# Reading a nanobody interface on a heme-binding protein

The target is a heme-binding protein from Pseudomonadota, or possibly one domain of it. The site is largely helical, with strand residues alongside, and mixes acidic and hydrophobic side chains.

Target sequence: MSLELASKAVDGAIKDCRKKGYSVAVAVVDRGGNVTALLRDRFAGPHTIETAIRKAWTANSFRQSTAVLAGMLKEGRIPDQVQHNPGALLVGGGLVITAQGETLGGIGVSGAPPGSSERDSIDGACAEAGLAAIWEDLELAE

The binder is a 114-residue nanobody, numbered sequentially rather than by an antibody scheme.

Starting sequence: DVQLQESGGGLVQAGGSLRLSCAASGSILSLFMMGWWRQAPGKEREFVARIDKDGDITLADSVKGRFTISIDSAENTLALQMNRLKPEDTAVYYCFAFKGQPYWGQGTQVTVSS

This is the structural model for those sequences.
Amino acid sequence: MSLELASKAVDGAIKDCRKKGYSVAVAVVDRGGNVTALLRDRFAGPHTIETAIRKAWTANSFRQSTAVLAGMLKEGRIPDQVQHNPGALLVGGGLVITAQGETLGGIGVSGAPPGSSERDSIDGACAEAGLAAIWEDLELAE
Amino acid sequence: DVQLQESGGGLVQAGGSLRLSCAASGSILSLFMMGWWRQAPGKEREFVARIDKDGDITLADSVKGRFTISIDSAENTLALQMNRLKPEDTAVYYCFAFKGQPYWGQGTQVTVSS
């Protein structure tokens, strides 16, 4: 995934959260878990930078949204010790970036309040808007 | 995983109308957005219409004023009403949905004869 697409995804997620009245940090990581793009909106707390990175890393590494992982943890389907991995954060707001059946990386958003449930993460909805901004370019790539 | 199934395609005379429908597995209201794309023979797949979770609608310039997209939450379906059809609208029409990634239906053929 190119820097240009990673930047576009980050921008799309920030804009969606702004539309909802929230300032967030957004990170995209590549398949190796390295940050490719990061933006923090001016009112997002400094803690949101690391949180967004860890959500993106977690979604990429586990190949699953962090909201689903949080649910699995709550249901006892994965060990609590997974949360002790220094890079892991099993909290909604991280999504896998997928194109044509391949994992390309992850996107993470941090700074919006909790949703109505762990599976209705506001950070996750903003991350989804970021992916929606680039999906056409990803699907039409040769 | 989202599964999509189109219906309502067929042969129609120029100036006529067709209504396409798309059934989704799971709740259609849980999707970030849904829409329609089409592909004519020998051409790239092109955007037709989408509706997002907030109800915001986007239409391609080539179909504005002729096509209408809507969601029927009671039937759990997406619809595309196509009016004043032209031979240029002949294509396979694909339903798509977005939930973290795009999902595609198998397509339904629309043929507009002159």
């Amino acid at each position: 995934m190119s820097l240009e697409l990673a930047s576009k995804a980050v921008d799309g997620a920030i804009k969606d959260c702004r539309k909802k009245g929230y300032s967030v940090a957004v990170a995209v990581v590549d398949r190796g878990g390295n940050v490719t793009a990061l933006l923090r909106d001016r009112f997002a707390g400094p803690h949101t930078i690391e949180t967004a990175i860890r959500k993106a890393w977690t979604a990429n590494s586990f190949r699953q949204s962090t909201a689903v992982l949080a649910g699995m943890l709550k249901e006892g389907r994965i060990p609590d010790q997974v949360q002790h991995n220094p890079g892991a954060l099993l909290v909604g707001g991280g999504l896998v970036i997928t194109a044509q059946g391949e994992t390309l990386g992850g996107i993470g958003v941090s700074g919006a309040p909790p949703g109505s449930s762990e599976r209705d993460s506001i950070d996750g909805a903003c991350a989804e808007a970021g992916l929606a901004a680039i999906w056409e370019d990803l699907e039409l790539a040769e | 995983d989202v599964q999509l199934q189109e219906s309502g395609g067929g042969l129609v005379q120029a100036g006529g109308s067709l209504r396409l429908s798309c059934a989704a597995s799971g709740s259609i209201l849980s999707l970030f957005m849904m829409g329609w794309w089409r592909q004519a023979p020998g051409k790239e797949r092109e955007f037709v219409a989408r509706i997002d979770k907030d109800g915001d609608i986007t239409l391609a310039d080539s179909v504005k004023g002729r096509f209408t997209i809507s969601i029927d939450s009671a039937e759990n379906t997406l619809a595309l009403q196509m009016n004043r059809l032209k031979p240029e609208d002949t294509a396979v029409y694909y339903c798509f949905a977005f939930k973290g990634q795009p999902y595609w239906g198998q397509g339904t053929q629309v043929t507009v004869s002159s």

All structures and effects here are computed, not measured, and real binding may differ. Every substitution is in the binder, and each mutant is compared with the parent sequence, the best design so far.

## p.Phe32Leu + p.Phe96Gln

Problem: Phe32 in CDR1 rests against the target's Glu128, Ala129 and Ala132, and Phe96 in CDR3 against its Trp135. Would you call this mutant a gain or a loss for predicted binding?

Solution: Seemingly a loss. The mutant cannot be placed reliably on the target. Removing both rings probably costs packing surface, though their effects cannot be separated. The starting sequence remains the parent.

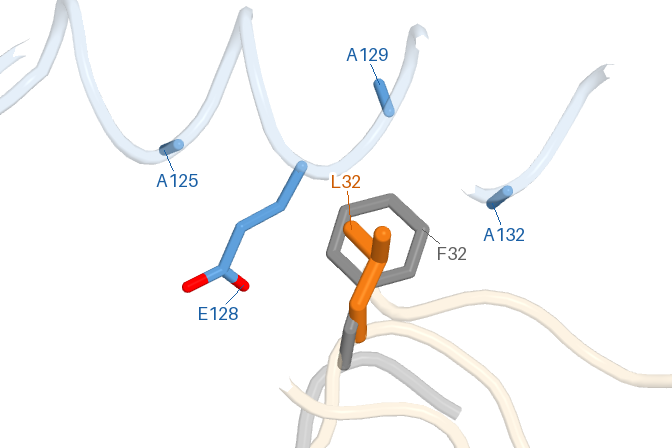
p.Phe32Leu near target Ala125, Glu128, Ala129 and Ala132, with the old side chain gray, the new one orange and target residues blue. The close-ups each come from a single predicted structure, whose polar contacts are dashed; only those that persist from model to model count as bonds in the text.

## p.Gly100Ala

Problem: The backbone of Gly100 in CDR3 hydrogen-bonds to the target's Glu128. Is predicted binding impaired by adding a methyl group here?

Solution: Not at all; it is greatly enhanced. Ala100 makes the same bond, so the contacts do not explain the gain. Alanine allows fewer backbone conformations than glycine and may steady the loop. This mutant becomes the parent sequence.

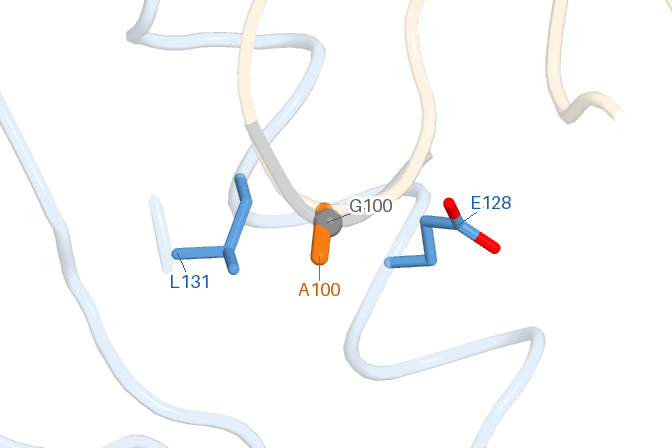
p.Gly100Ala beside target Glu128 and Leu131.

## p.Phe32Val + p.Ala100Ser

Problem: Phe32 covers the target's Glu128, Ala129 and Ala132, while Ala100 bonds to Glu128 through its backbone. Does this pair favour predicted binding or disfavour it?

Solution: It strongly disfavours it, and no dependable binding arrangement emerges. Valine may be too short to replace the ring, or serine's hydroxyl may disturb the loop. Neither substitution is kept.

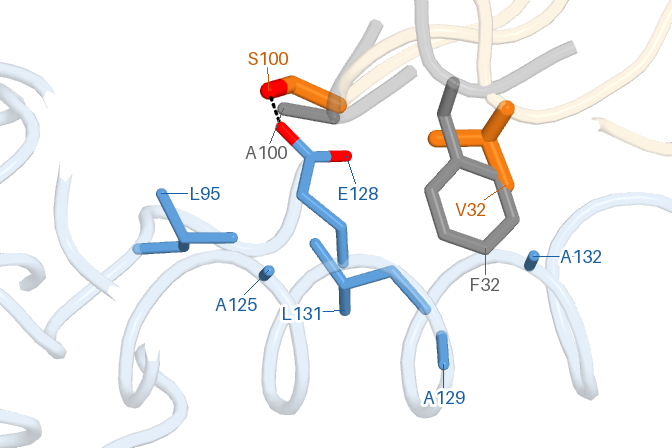
p.Phe32Val + p.Ala100Ser with target Leu95, Glu128, Ala129, Leu131 and Ala132.

## p.Phe32Tyr + p.Met33Glu

Problem: Phe32 lies over the target's Glu128, Ala129 and Ala132. Its CDR1 neighbour Met33 now only grazes Ala132 and Trp135. Would you expect this pair to loosen the binder's hold?

Solution: No, the predicted hold tightens. Tyr32 keeps the same partners, and Glu33 just brushes Trp135. In the binder's framework, Trp37 gains contact with target Glu136 and Leu140, and Trp104 hydrogen-bonds to Glu139, while the binder's Phe98 leaves Glu128. The nanobody may be settling into a better fit, but neither substitution can be credited alone. Both enter the parent sequence.

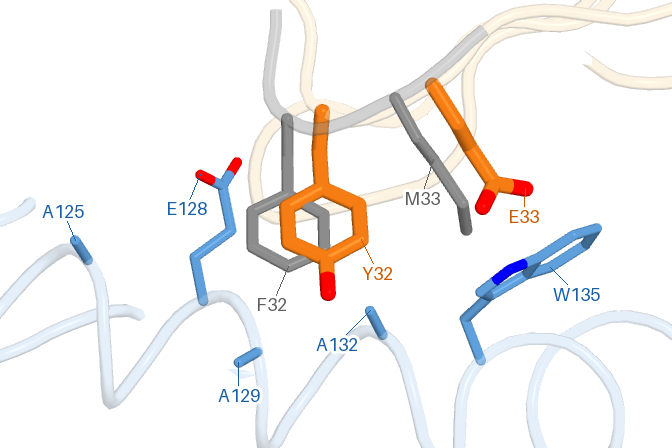
p.Phe32Tyr + p.Met33Glu facing target Glu128, Ala129, Ala132 and Trp135.

## p.Gln101Tyr

Problem: Gln101 in CDR3 leans on the target's Thr98, a strand residue. Rank this mutant against the parent sequence: which is predicted to bind more strongly?

Solution: The parent sequence, which stays. Tyr101 still meets Thr98, but the binder's Trp37 loses target Trp135, Trp104 loses its bond to Glu139, and Glu33 approaches the like-charged Glu136. The bulky ring perhaps nudges the whole binder out of position.

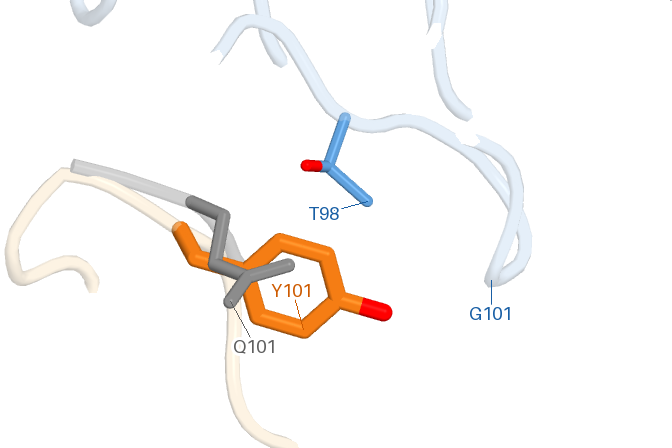
p.Gln101Tyr next to target Thr98 and Gly101.

## p.Pro102Lys

Problem: Pro102 in CDR3 sits against the target's Trp135 and Glu139. Assume lysine replaces it. Is binding predicted to drop?

Solution: Yes, steeply, and the binder's placement becomes uncertain. Lysine could in principle pair with Glu139, but proline's compact ring and constrained backbone probably matter more. Pro102 stays.

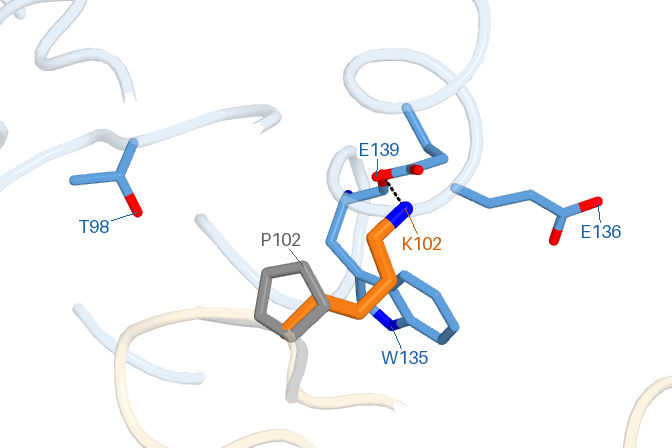
p.Pro102Lys with target Thr98, Trp135, Glu136 and Glu139.

## p.Arg50Thr + p.Phe96Trp

Problem: Arg50 in CDR2 has only a glancing contact with the target's Glu136, and Phe96 presses on Trp135. In your view, is this mutant a predicted gain or loss?

Solution: Seemingly a large loss. Thr50 has no lasting target contact, while Trp96 still meets Trp135. The binder's Arg45 gains a salt bridge to Glu139, but Trp37 loses Glu136 and Leu140. The larger ring may crowd the interface, or the positive charge near Glu136 may be missed. Both substitutions are dropped.

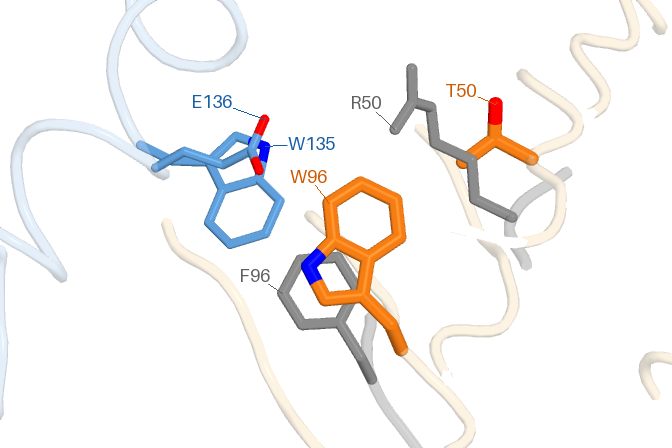
p.Arg50Thr + p.Phe96Trp near target Trp135 and Glu136.

## p.Glu33Arg + p.Phe98Ile

Problem: Glu33 skims the target's Trp135, while Phe98 in CDR3 nestles among Leu131, Ala132 and Trp135. Is predicted binding impaired by this pair?

Solution: Yes, severely, with no trustworthy arrangement on the target. Arginine might seem suited to an acidic surface, but it may fit poorly here, and isoleucine may leave the ring's space unfilled. Either could be responsible, and the parent sequence stands.

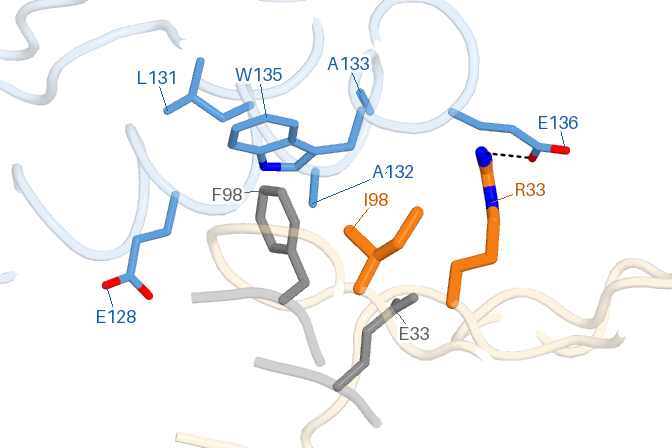
p.Glu33Arg + p.Phe98Ile with target Glu128, Leu131, Ala132, Trp135 and Glu136.

## p.Pro102His

Problem: Pro102 touches the target's Trp135 and Glu139. Does histidine's aromatic ring favour predicted binding or disfavour it?

Solution: It disfavours it heavily, again leaving the binder without a credible position. Two quite different replacements now give the same result, suggesting that proline's own shape and rigidity are what count. Pro102 remains.

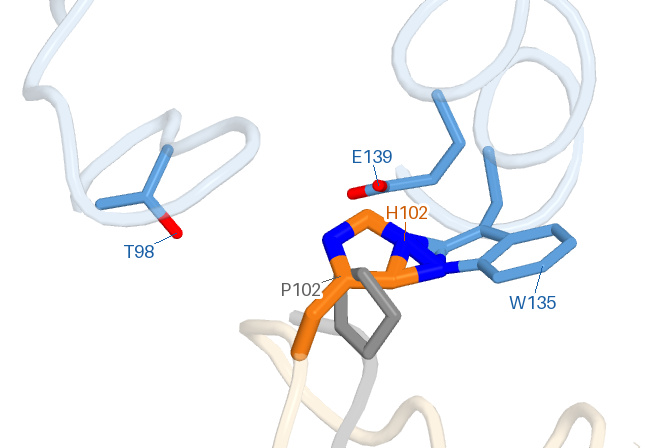
p.Pro102His beside target Thr98, Trp135 and Glu139.

## p.Glu33Ile + p.Phe98Trp

Problem: Glu33 hardly reaches the target's Trp135, and Phe98 contacts Leu131, Ala132 and Trp135. Would you expect these more hydrophobic or larger side chains to loosen the hold?

Solution: Yes, the predicted hold loosens greatly. Ile33 rests on Trp135, and Trp98 keeps the old ring's partners. The binder's Tyr32 bonds to the backbone of target Ala125, Arg50 meets Trp135, and Lys99 meets Glu128. However, Ala100 loses its bond to Glu128, Gln101 leaves Thr98, and Trp37 leaves Glu136. The new contacts apparently cannot repay those losses, and neither substitution is kept.

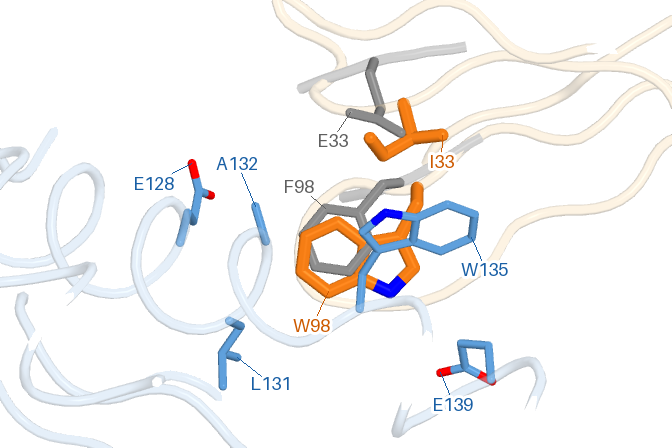
p.Glu33Ile + p.Phe98Trp among target Glu128, Leu131, Ala132, Trp135 and Glu139.

## p.Glu33Ile

Problem: Now only Glu33, at the fringe of the target's Trp135, changes. Rank mutant and parent sequence: which is predicted to bind more strongly?

Solution: The parent sequence, by far; the mutant cannot be positioned with confidence. Isoleucine alone could therefore account for the previous loss, leaving the effect of Trp98 unresolved. Glutamate's faint contact does not explain this, though a side chain branched near the backbone might distort the binder locally. Glu33 stays.

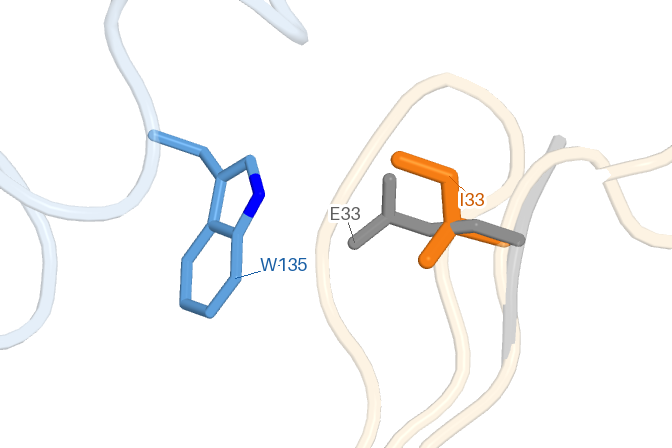
p.Glu33Ile laid onto the earlier design's pose, beside target Trp135.

## p.Phe96Tyr

Problem: Phe96 lies against the target's Trp135. Assume its ring gains a hydroxyl. Is binding predicted to drop?

Solution: No, it is predicted to rise. Tyr96 keeps the Trp135 contact, and no new interaction accounts for the gain. Tyrosine preserves the ring's shape, unlike the glutamine and tryptophan tried in paired substitutions, and its polar tip may suit the acidic surroundings. This mutant becomes the parent sequence.

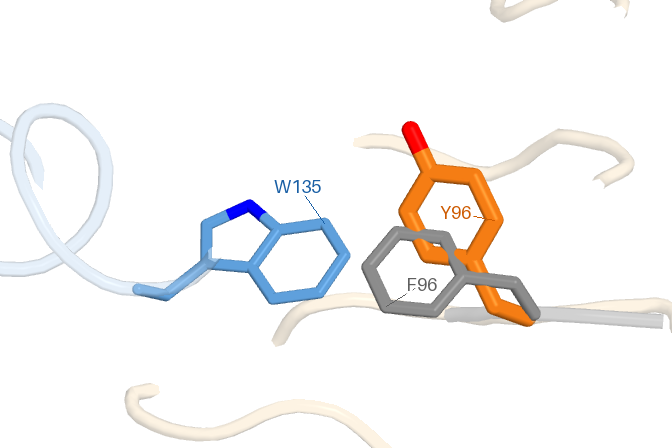
p.Phe96Tyr against target Trp135.

## p.Lys99Arg

Problem: Lys99 in CDR3 makes only marginal contact with the target's Glu128. Would you judge arginine a gain or a loss for predicted binding?

Solution: Seemingly a large loss. Arg99 lies against Glu128 and forms a salt bridge with it, but the binder's Tyr32 loses Glu128, Ala129 and Ala132, and Glu33 nears the target's acidic Glu136. Arginine appears to displace the tyrosine, trading valuable packing for an ion pair. Lys99 stays.

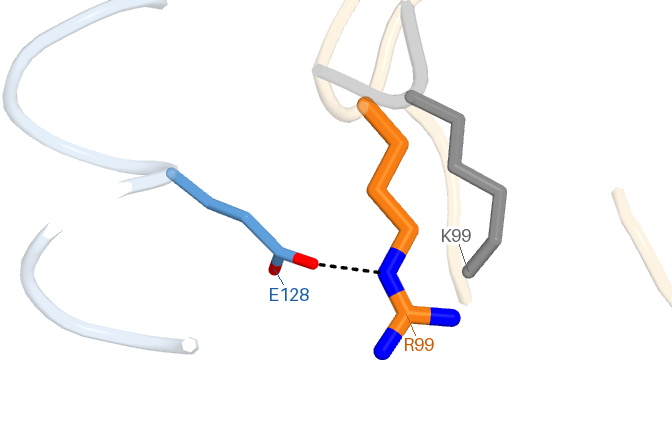
p.Lys99Arg beside target Glu128.

## p.Phe98Leu

Problem: Phe98 spans the target's Leu131, Ala132 and Trp135. Is predicted binding impaired by leucine?

Solution: Yes, markedly. Leu98 keeps Ala132 and Trp135 but no longer reaches Leu131, and a new hydrogen bond from the binder's Gln101 to target Thr98 does not compensate. Hydrophobicity alone seems insufficient without the ring's reach. Phe98 is retained.

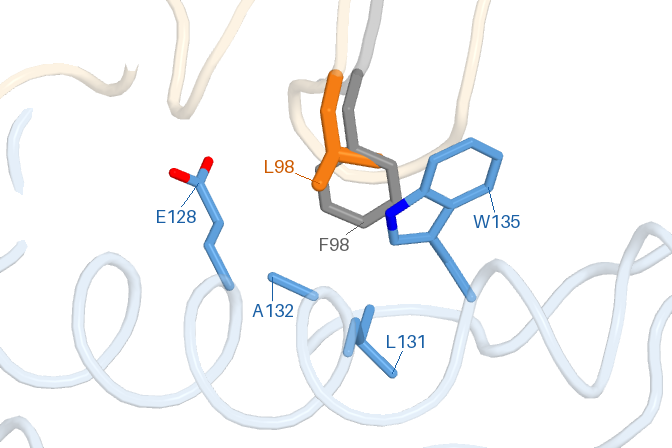
p.Phe98Leu with target Glu128, Leu131, Ala132 and Trp135.

## p.Tyr32Ile

Problem: Tyr32 covers the target's Glu128, Ala129 and Ala132. Does isoleucine favour predicted binding or disfavour it?

Solution: It strongly disfavours it. Ile32 keeps only Glu128, while the binder's Trp37 leaves Trp135 and Gln101 leaves Thr98. Glu33 hydrogen-bonds to Trp135 but approaches Glu136, and the binder's Asp54 forms a salt bridge with target Lys19. Small alanines probably leave a flat patch that a ring covers best, consistent with the leucine and valine mutants. Tyr32 stays.

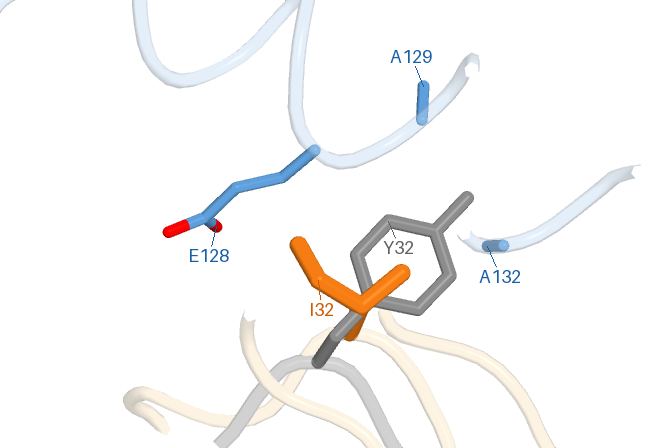
p.Tyr32Ile facing target Glu128, Ala129 and Ala132.

## What this target wants from a binder

The best design carries p.Phe32Tyr + p.Met33Glu + p.Phe96Tyr + p.Gly100Ala. It is predicted to bind far better than the start, with a confidently modelled interface.

Final sequence: DVQLQESGGGLVQAGGSLRLSCAASGSILSLYEMGWWRQAPGKEREFVARIDKDGDITLADSVKGRFTISIDSAENTLALQMNRLKPEDTAVYYCYAFKAQPYWGQGTQVTVSS

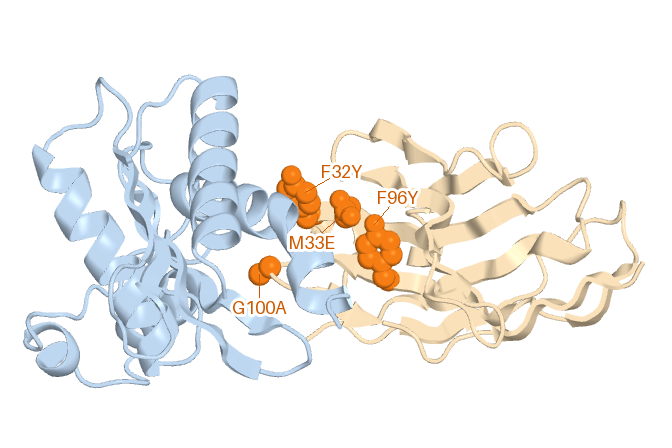
The final complex, with the target pale blue, the binder pale orange and side chains that differ from the start as orange spheres.

The predictions favour surrounding the target's Trp135 with rings: the binder's Trp37, Tyr96, Phe98, Pro102 and Trp104. Phe98 should also reach Leu131 and Ala132, and Trp37 extends to Glu136 and Leu140. Binder position 32 needs an aromatic side chain over Glu128, Ala129 and Ala132.

Around this core, they favour alanine at binder position 100, its backbone bonded to Glu128, along with Gln101 against target Thr98 and lysine at 99. Glutamate is preferred to isoleucine at 33. The binder's Arg50 forms a salt bridge with Glu136 in the final model, while its Glu44 lies near the like-charged target Glu142, a possible liability left untested.

The predictions argue against aliphatic side chains at binder positions 32 and 98, replacing Pro102, and enlarging Gln101 to tyrosine. Above all, avoid gaining a salt bridge or hydrogen bond at the expense of ring packing: the predicted gains come from changes that leave the rings in place.